The target is a bacterial periplasmic heavy metal sensor.

Target sequence: MTADWRKLLPALLAAFALGAAFGSWAQRLGGPRHRMMPPPPAMIVARLDRELKLDPEQRRAVLELLEARRPAAEGLLKEGFEKMEELRRSVHAEVRVLLRPDQQTKLDAFTERMEARRRKRWGEPKK

Starting binder sequence: SKLEKILEELLEMKEENQEFFDKALDKLKDSSPEFVENVEGNRGYFQDVFDDLIEMVIEALEDAN

Predicted complex (target, then binder):
């Protein structure tokens, strides 16, 4: 096989930017909300080592790469979640203005129920 | 009509979001299953937000006549 670990770099960087491929481990360790953030680089490397049988130099290089990229990836993810929350609030406010007071009460109750349901499913997104 | 425009905009945003994740998953198809599962988890969360907003607008349309 002429393919080597360097062909995995674009996939690793994309996974880091999109919230990391640690979802199954994050569920076991910290619950659904932790699937939204990249897992610790050491845990990713351990999984990759088991799957790809990395030599020590490859392990060190992947670990260093993931640690160097982690702050940028976390920042991008936090910005994405913040923009999504801003959209949610903006749409709710736009709809609310169009409603009668009795309908506004129903809207607010609906939103609270859906937000509570999302918190149970995904955890609390921090602002 | 204003609510209908909001609904149409939300549906378009949901489609754009789906296209973004479809392209991302296509680029990651050779990566490990953990990477794919995590991306699909984020996809699921964003889809839940869009679906909740769409349902909210639909209920408002039904109440507003």
């Amino acid at each position: 096989m002429t393919a080597d670990w360097r062909k995995l770099l674009p996939a690793l960087l994309a996974a880091f930017a999109l919230g990391a491929a640690f979802g199954s481990w994050a569920q076991r360790l910290g619950g659904p909300r932790h699937r939204m953030m990249p897992p610790p680089p050491a845990m990713i490397v351990a999984r990759l080592d088991r799957e790809l049988k990395l030599d020590p130099e490859q392990r060190r290089a992947v670990l260093e790469l993931l640690e160097a990229r982690r702050p940028a990836a976390e920042g991008l993810l936090k910005e994405g979640f913040e923009k999504m929350e801003e959209l949610r609030r903006s749409v709710h406010a736009e709809v609310r203005v169009l409603l009668r007071p009795d309908q506004q009460t129903k809207l607010d109750a609906f939103t609270e129920r859906m937000e509570a349901r999302r918190r149970k499913r995904w955890g609390e997104p921090k602002k | 009509s204003k609510l209908e425009k909001i609904l149409e905009e939300l549906l378009e945003m949901k489609e754009e979001n789906q296209e973004f994740f479809d392209k991302a998953l296509d680029k990651l198809k050779d990566s490990s299953p953990e990477f794919v599962e995590n991306v699909e988890g984020n996809r699921g969360y964003f889809q839940d937000v869009f679906d909740d907003l769409i349902e909210m607008v639909i209920e408002a349309l039904e109440d507003a006549n």

All structures here are computed rather than measured, so every effect on binding is a prediction.

## Candidate 1: N38M

The edit N38M, in the binder's second helix, comes out ahead in the prediction. The asparagine rests against target A21, whereas methionine reaches A20, R35, M36 and M37. Binder N42 also gains a hydrogen bond to the backbone of target M36. A longer, flexible, nonpolar side chain probably fits this methionine-rich loop region better. This design becomes the current lead.

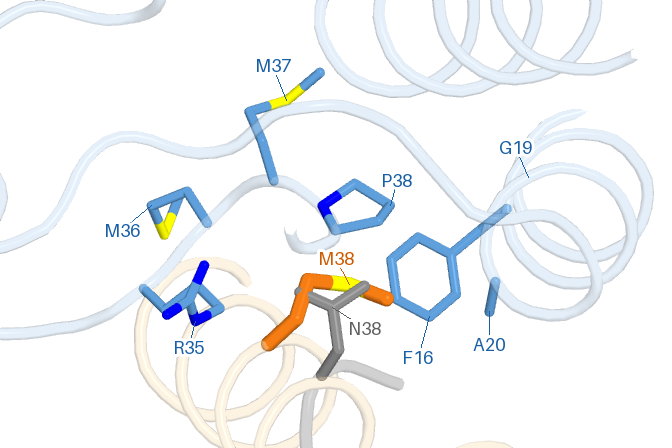
N38M near target A20, R35, M36 and M37, with the old side chain gray, the new one orange and target residues blue. In every panel, a dashed line is a polar contact in that particular model; the text follows the consensus of the predictions, so the two can differ.

## Candidate 2: P33W and M56S

With P33W and M56S, both in the second helix, predicted affinity is essentially unchanged. Tryptophan gives up the proline's contact with target R47 and finds no lasting partner. Methionine lies among target V91, H92, V95, L107 and F110, of which serine keeps only F110. The contacts do not explain why these losses cost so little. Neither edit is kept.

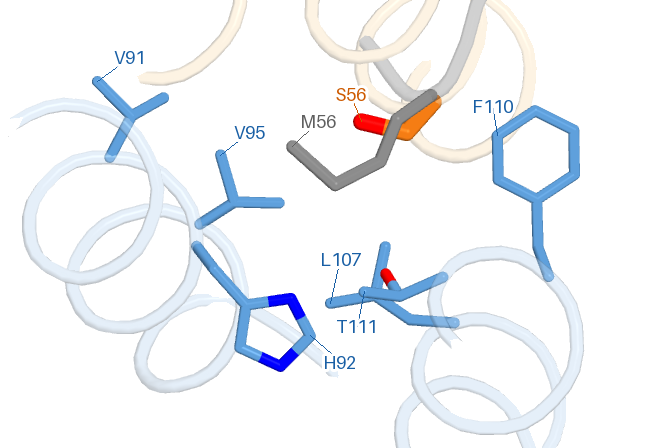
M56S beside target V91, H92, V95, L107 and F110.

## Candidate 3: E9T and V49I

Combining E9T in the first helix with V49I in the second leaves the prediction about level. Threonine still touches target W5 and R6 but cannot form the glutamate's salt bridge to R6. Isoleucine retains target M84 and R118 and adds R88. Gain and loss may cancel, or both may be minor. The current lead stays.

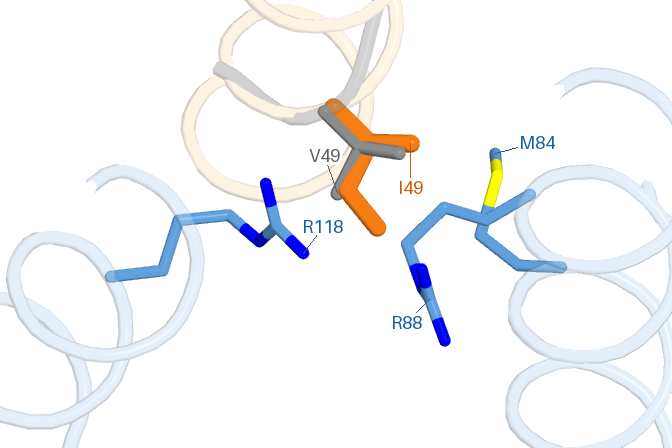
V49I with target M84, R88 and R118.

## Candidate 4: E37D

E37D, in the second helix, is computed to be neutral. Glutamate pairs with target R28 and R35; the shorter aspartate keeps the salt bridge to R35 alone. The link to R28 appears dispensable, perhaps because exposed charges are already well solvated. The edit is not carried forward.

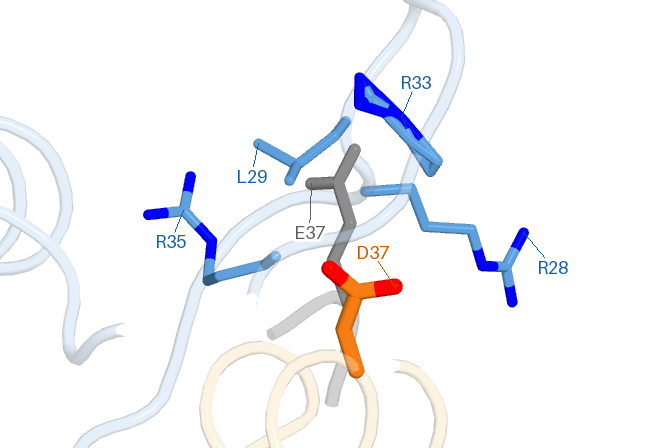
E37D near target R28 and R35.

## Candidate 5: F35L and E55A

A binder carrying F35L and E55A is expected to bind about as well as the current lead. Both sit in the second helix. The phenylalanine ring meets target F22, G23 and P39, while leucine only grazes A20 and W25. Alanine keeps target F110 but loses M114. Neither larger side chain seems essential, and the lead is unchanged.

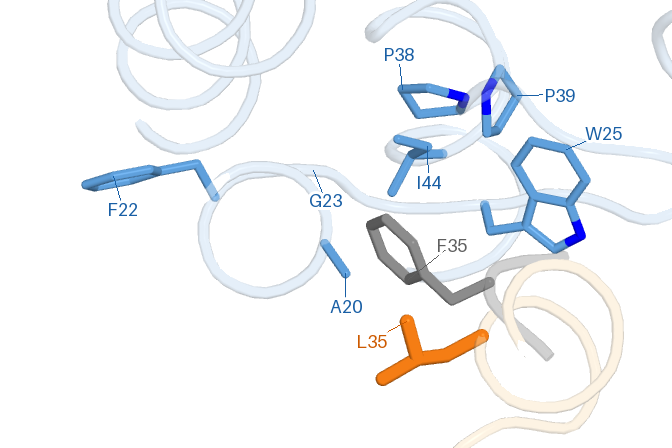
F35L among target A20, F22, G23, W25 and P39.

## Candidate 6: M38W and Y45M

Predicted affinity is lower with M38W and Y45M. Tryptophan keeps target A20, reaches L77 and hydrogen-bonds to the R35 backbone, but leaves M36 and M37. Binder N42 loses its hydrogen bond to M36 too. Methionine at 45 meets the same target M36, F81 and W122 as tyrosine, without an aromatic face. Either a poorer fit at 38 or the missing ring could be responsible, and both edits are dropped.

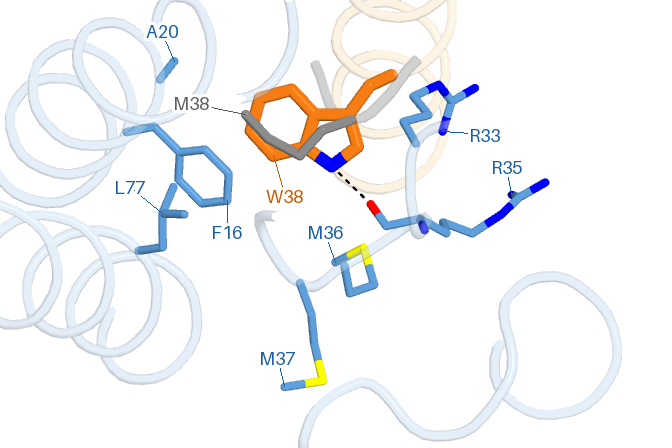
M38W with target A20, R35, M36, M37 and L77.

## Candidate 7: Y45W and F46Y

The neighboring edits Y45W and F46Y are computed to be favorable. Tryptophan preserves the contacts with target M36, F81 and W122 and extends to M84. Tyrosine at 46 stays against target F81 and exchanges M84 for L12. The broad indole plausibly covers this patch of methionines and aromatic rings more fully, though the credit cannot be divided between the edits. Both join N38M in the current lead.

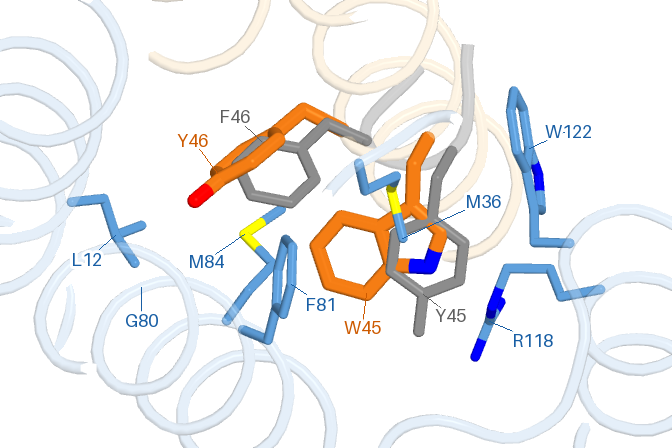
Y45W and F46Y beside target L12, M36, F81, M84 and W122.

## Candidate 8: E12I and D48N

E12I and D48N make no appreciable difference to the prediction. Binder position 12, in the first helix, has no steady partner in either form. At 48, asparagine loses the aspartate's salt bridge to target R121 and hydrogen bond to W122, but hydrogen-bonds to R118. A neutral polar group can apparently stand in for the charge. Neither edit is retained.

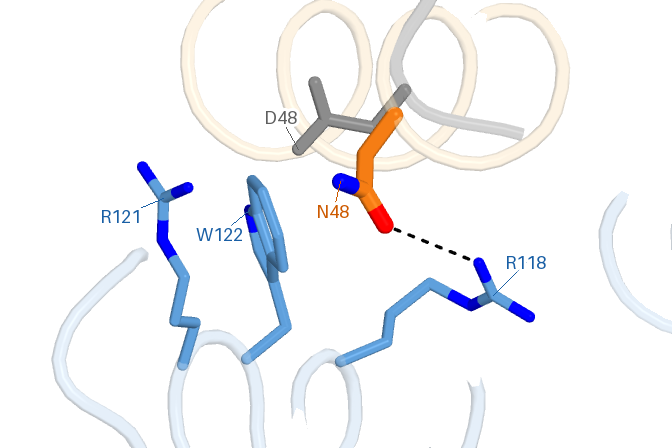
D48N near target R118, R121 and W122.

## Candidate 9: Y46W and D48S

Together, Y46W and D48S come out far behind in the prediction. Tryptophan leaves target F81 and lies against L8, L12, G80 and M84. Serine merely brushes target R118 and W122, without the aspartate's salt bridge or hydrogen bond. Since asparagine was tolerated at 48, lost charge alone is an unlikely explanation; short reach there, excess bulk at 46, or both may matter. The current lead stands.

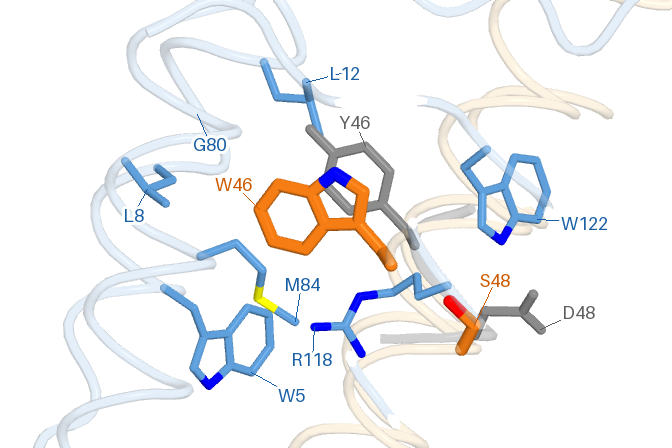
Y46W and D48S with target L8, L12, G80, M84, R118 and W122.

## Candidate 10: M13K and G41A

With M13K in the first helix and G41A in the second, the design is expected to be a stronger binder. Methionine contacts target W5, R6 and L9, whereas lysine only skims T2 and W5. Alanine turns the glycine's glancing contacts into packing against target R35, and generally stabilizes helices better. The binder also shifts on the target, so the cause is hard to assign. Both edits enter the current lead.

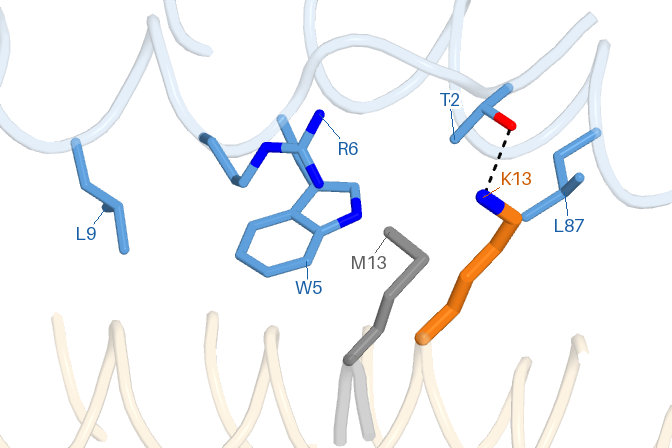
M13K near target T2, W5, R6 and L9.

## Candidate 11: E34K

The charge reversal E34K, early in the second helix, is computed to be unfavorable. Glutamate forms a salt bridge with target R47 and rests on A21 and F22. Lysine lies instead by S24, W25 and A26. Losing the ion pair and bringing a positive charge near the arginine probably account for the decline. The lead keeps E34.

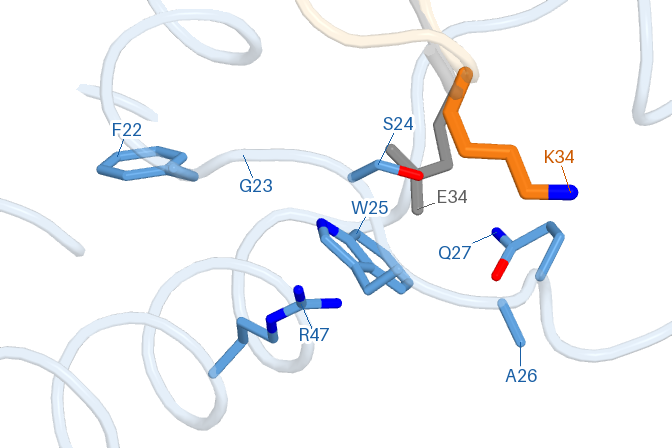
E34K with target F22, S24, W25, A26 and R47.

## Candidate 12: Y46V and V57T

Y46V with V57T gives a lower predicted affinity. In the current lead, the tyrosine contacts target F81 and M84 and hydrogen-bonds to the G80 backbone. Valine retains only M84, and the binder repositions. Position 57, later in the same helix, is only marginally in touch with the target either way, so the lost ring and hydroxyl are the likelier cause. Both edits are discarded.

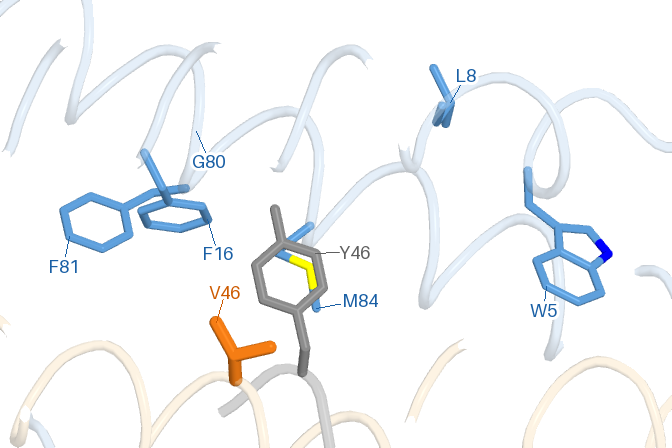
Y46V beside target G80, F81 and M84.

## Candidate 13: A24L

After A24L, in the first helix, the design is neither ahead nor behind in the prediction. Neither alanine nor leucine makes a stable target contact in this arrangement. Extra hydrophobic surface presumably offers little without a partner to bury it against. The lead keeps its alanine.

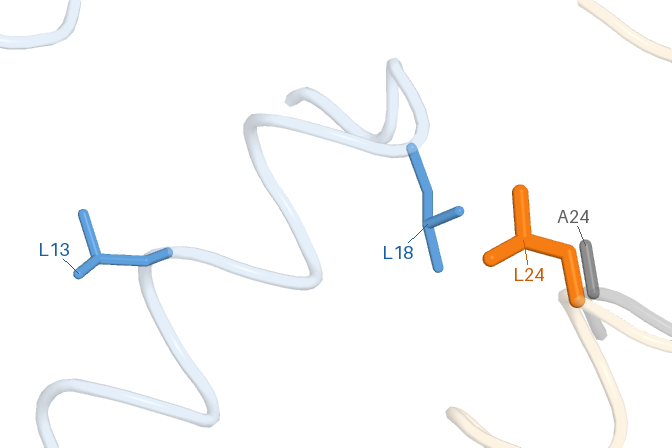
A24L with target L13 and L18.

## Candidate 14: E34A and W45M

The design with E34A and W45M is expected to be a much weaker binder. Alanine gives up target A21, F22 and the R47 salt bridge, touching W25 instead. Methionine keeps target M36, F81 and W122 but misses M84. Both losses may contribute, in line with the earlier results for lysine at 34 and methionine at 45. Neither edit goes forward.

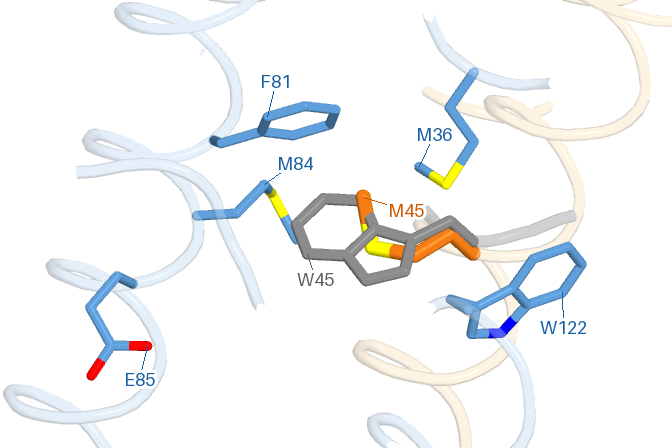
W45M among target M36, F81, M84 and W122.

## Candidate 15: I58L

Predicted affinity holds steady with I58L, late in the second helix. The two residues are similar in size and hydrophobicity, and neither engages the target consistently. Binder D52 loses its salt bridge to target R117 with no evident cost. The current lead is retained.

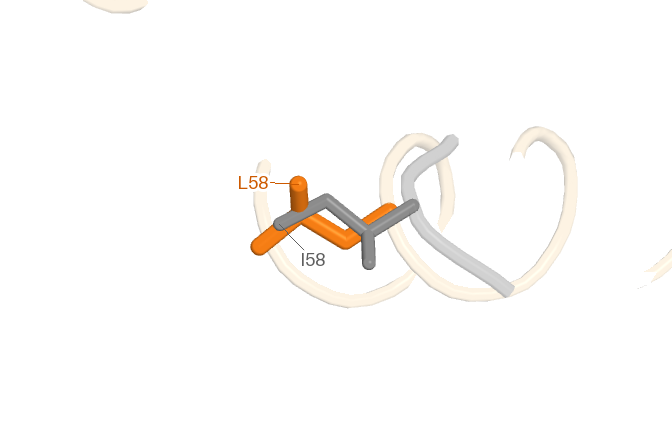
I58L, with no target residue close enough to be drawn.

## Candidate 16: N42H and D52N

The pair N42H and D52N, in the second helix, falls behind in the prediction. Histidine preserves the hydrogen bond to the target M36 backbone and adds contact with F81. Asparagine at 52 still touches target M114 but loses the salt bridges to R117 and R118. Removing the charge is the more evident liability, although histidine's bulk cannot be excluded. Both are set aside.

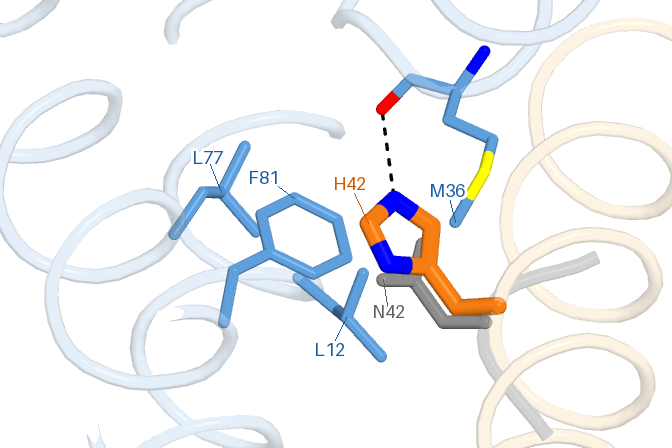
N42H near target M36 and F81.

## Candidate 17: S32P and W45Y

S32P, in the loop between the binder's helices, and W45Y are together computed to be unfavorable. Serine hydrogen-bonds to the backbone of target A21; proline has no donor and keeps only the contact with R47. Restoring tyrosine at 45 forfeits target M84. Either loss could explain the result, and the lead remains as it is.

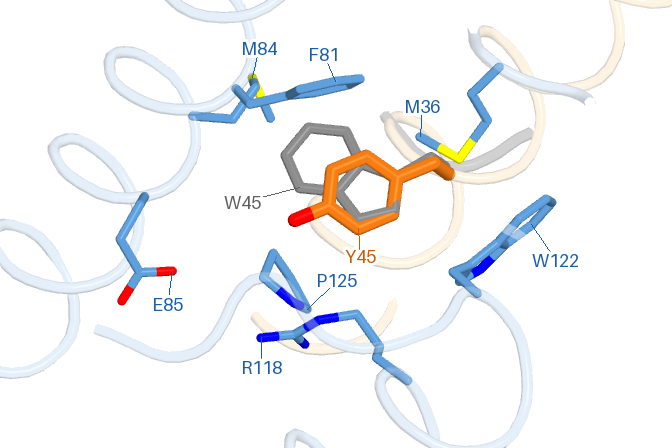
W45Y with target M36, F81, M84 and W122.

## Candidate 18: F50W and E59P

Predicted affinity is lower for F50W with E59P. Tryptophan meets the same target M84 and L87 as phenylalanine. Proline loses the glutamate's contact with target F110, and nearby binder M56 loses V91. Proline may distort the end of the second helix, though crowding at 50 is also possible. Neither edit is adopted.

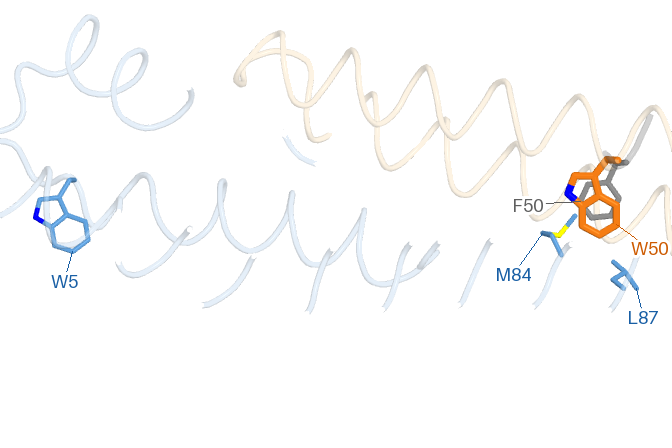
F50W beside target M84 and L87.

## The final design

The best design is candidate 10, carrying M13K, N38M, G41A, Y45W and F46Y. It comes out far ahead of the starting binder in the prediction, with a confidently modeled interface.

Final binder sequence: SKLEKILEELLEKKEENQEFFDKALDKLKDSSPEFVEMVEANRGWYQDVFDDLIEMVIEALEDAN

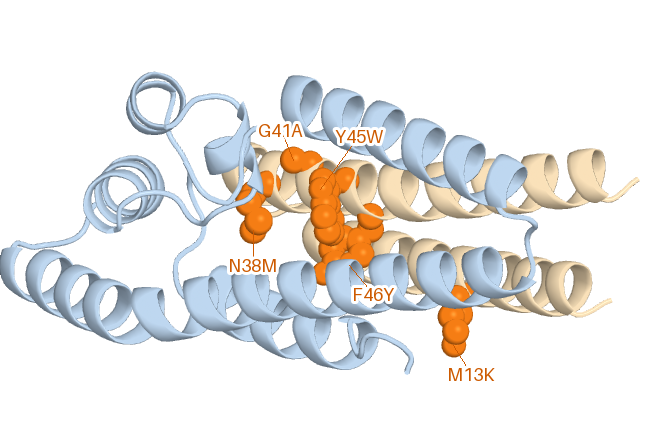
The final complex, with the target pale blue, the binder pale orange and side chains that differ from the start as orange spheres.

## What the predictions favor

The binder's second helix carries most of the interface. The predictions favor flexible, nonpolar methionine at 38 against target M36 and M37, the clearest gain because it was tested alone. They favor tryptophan at 45 among target M36, F81, M84 and W122, with tyrosine at 46 reaching the G80 backbone. Alanine at 41 and lysine at 13 are supported only as a pair. Binder L3, I6, L10, F50, L53 and M56 cover the target's nonpolar stretch from M84 to L98, though M56 appears replaceable.

Around this core, the predictions favor acidic residues at 34, facing target R47, and probably at 52, facing R117 and R118. Position 48 accepts aspartate or asparagine, and serine at 32 supplies a hydrogen bond to the target backbone.

Lysine at 34 is best avoided. With less certainty, since they came in pairs, so are alanine at 34, tryptophan at 38, smaller residues at 45, valine or tryptophan at 46, serine at 48, asparagine at 52, and proline at 32 or 59. Nonpolar substitutions at 12, 24 and 58, which lack steady target partners, bring no predicted gain.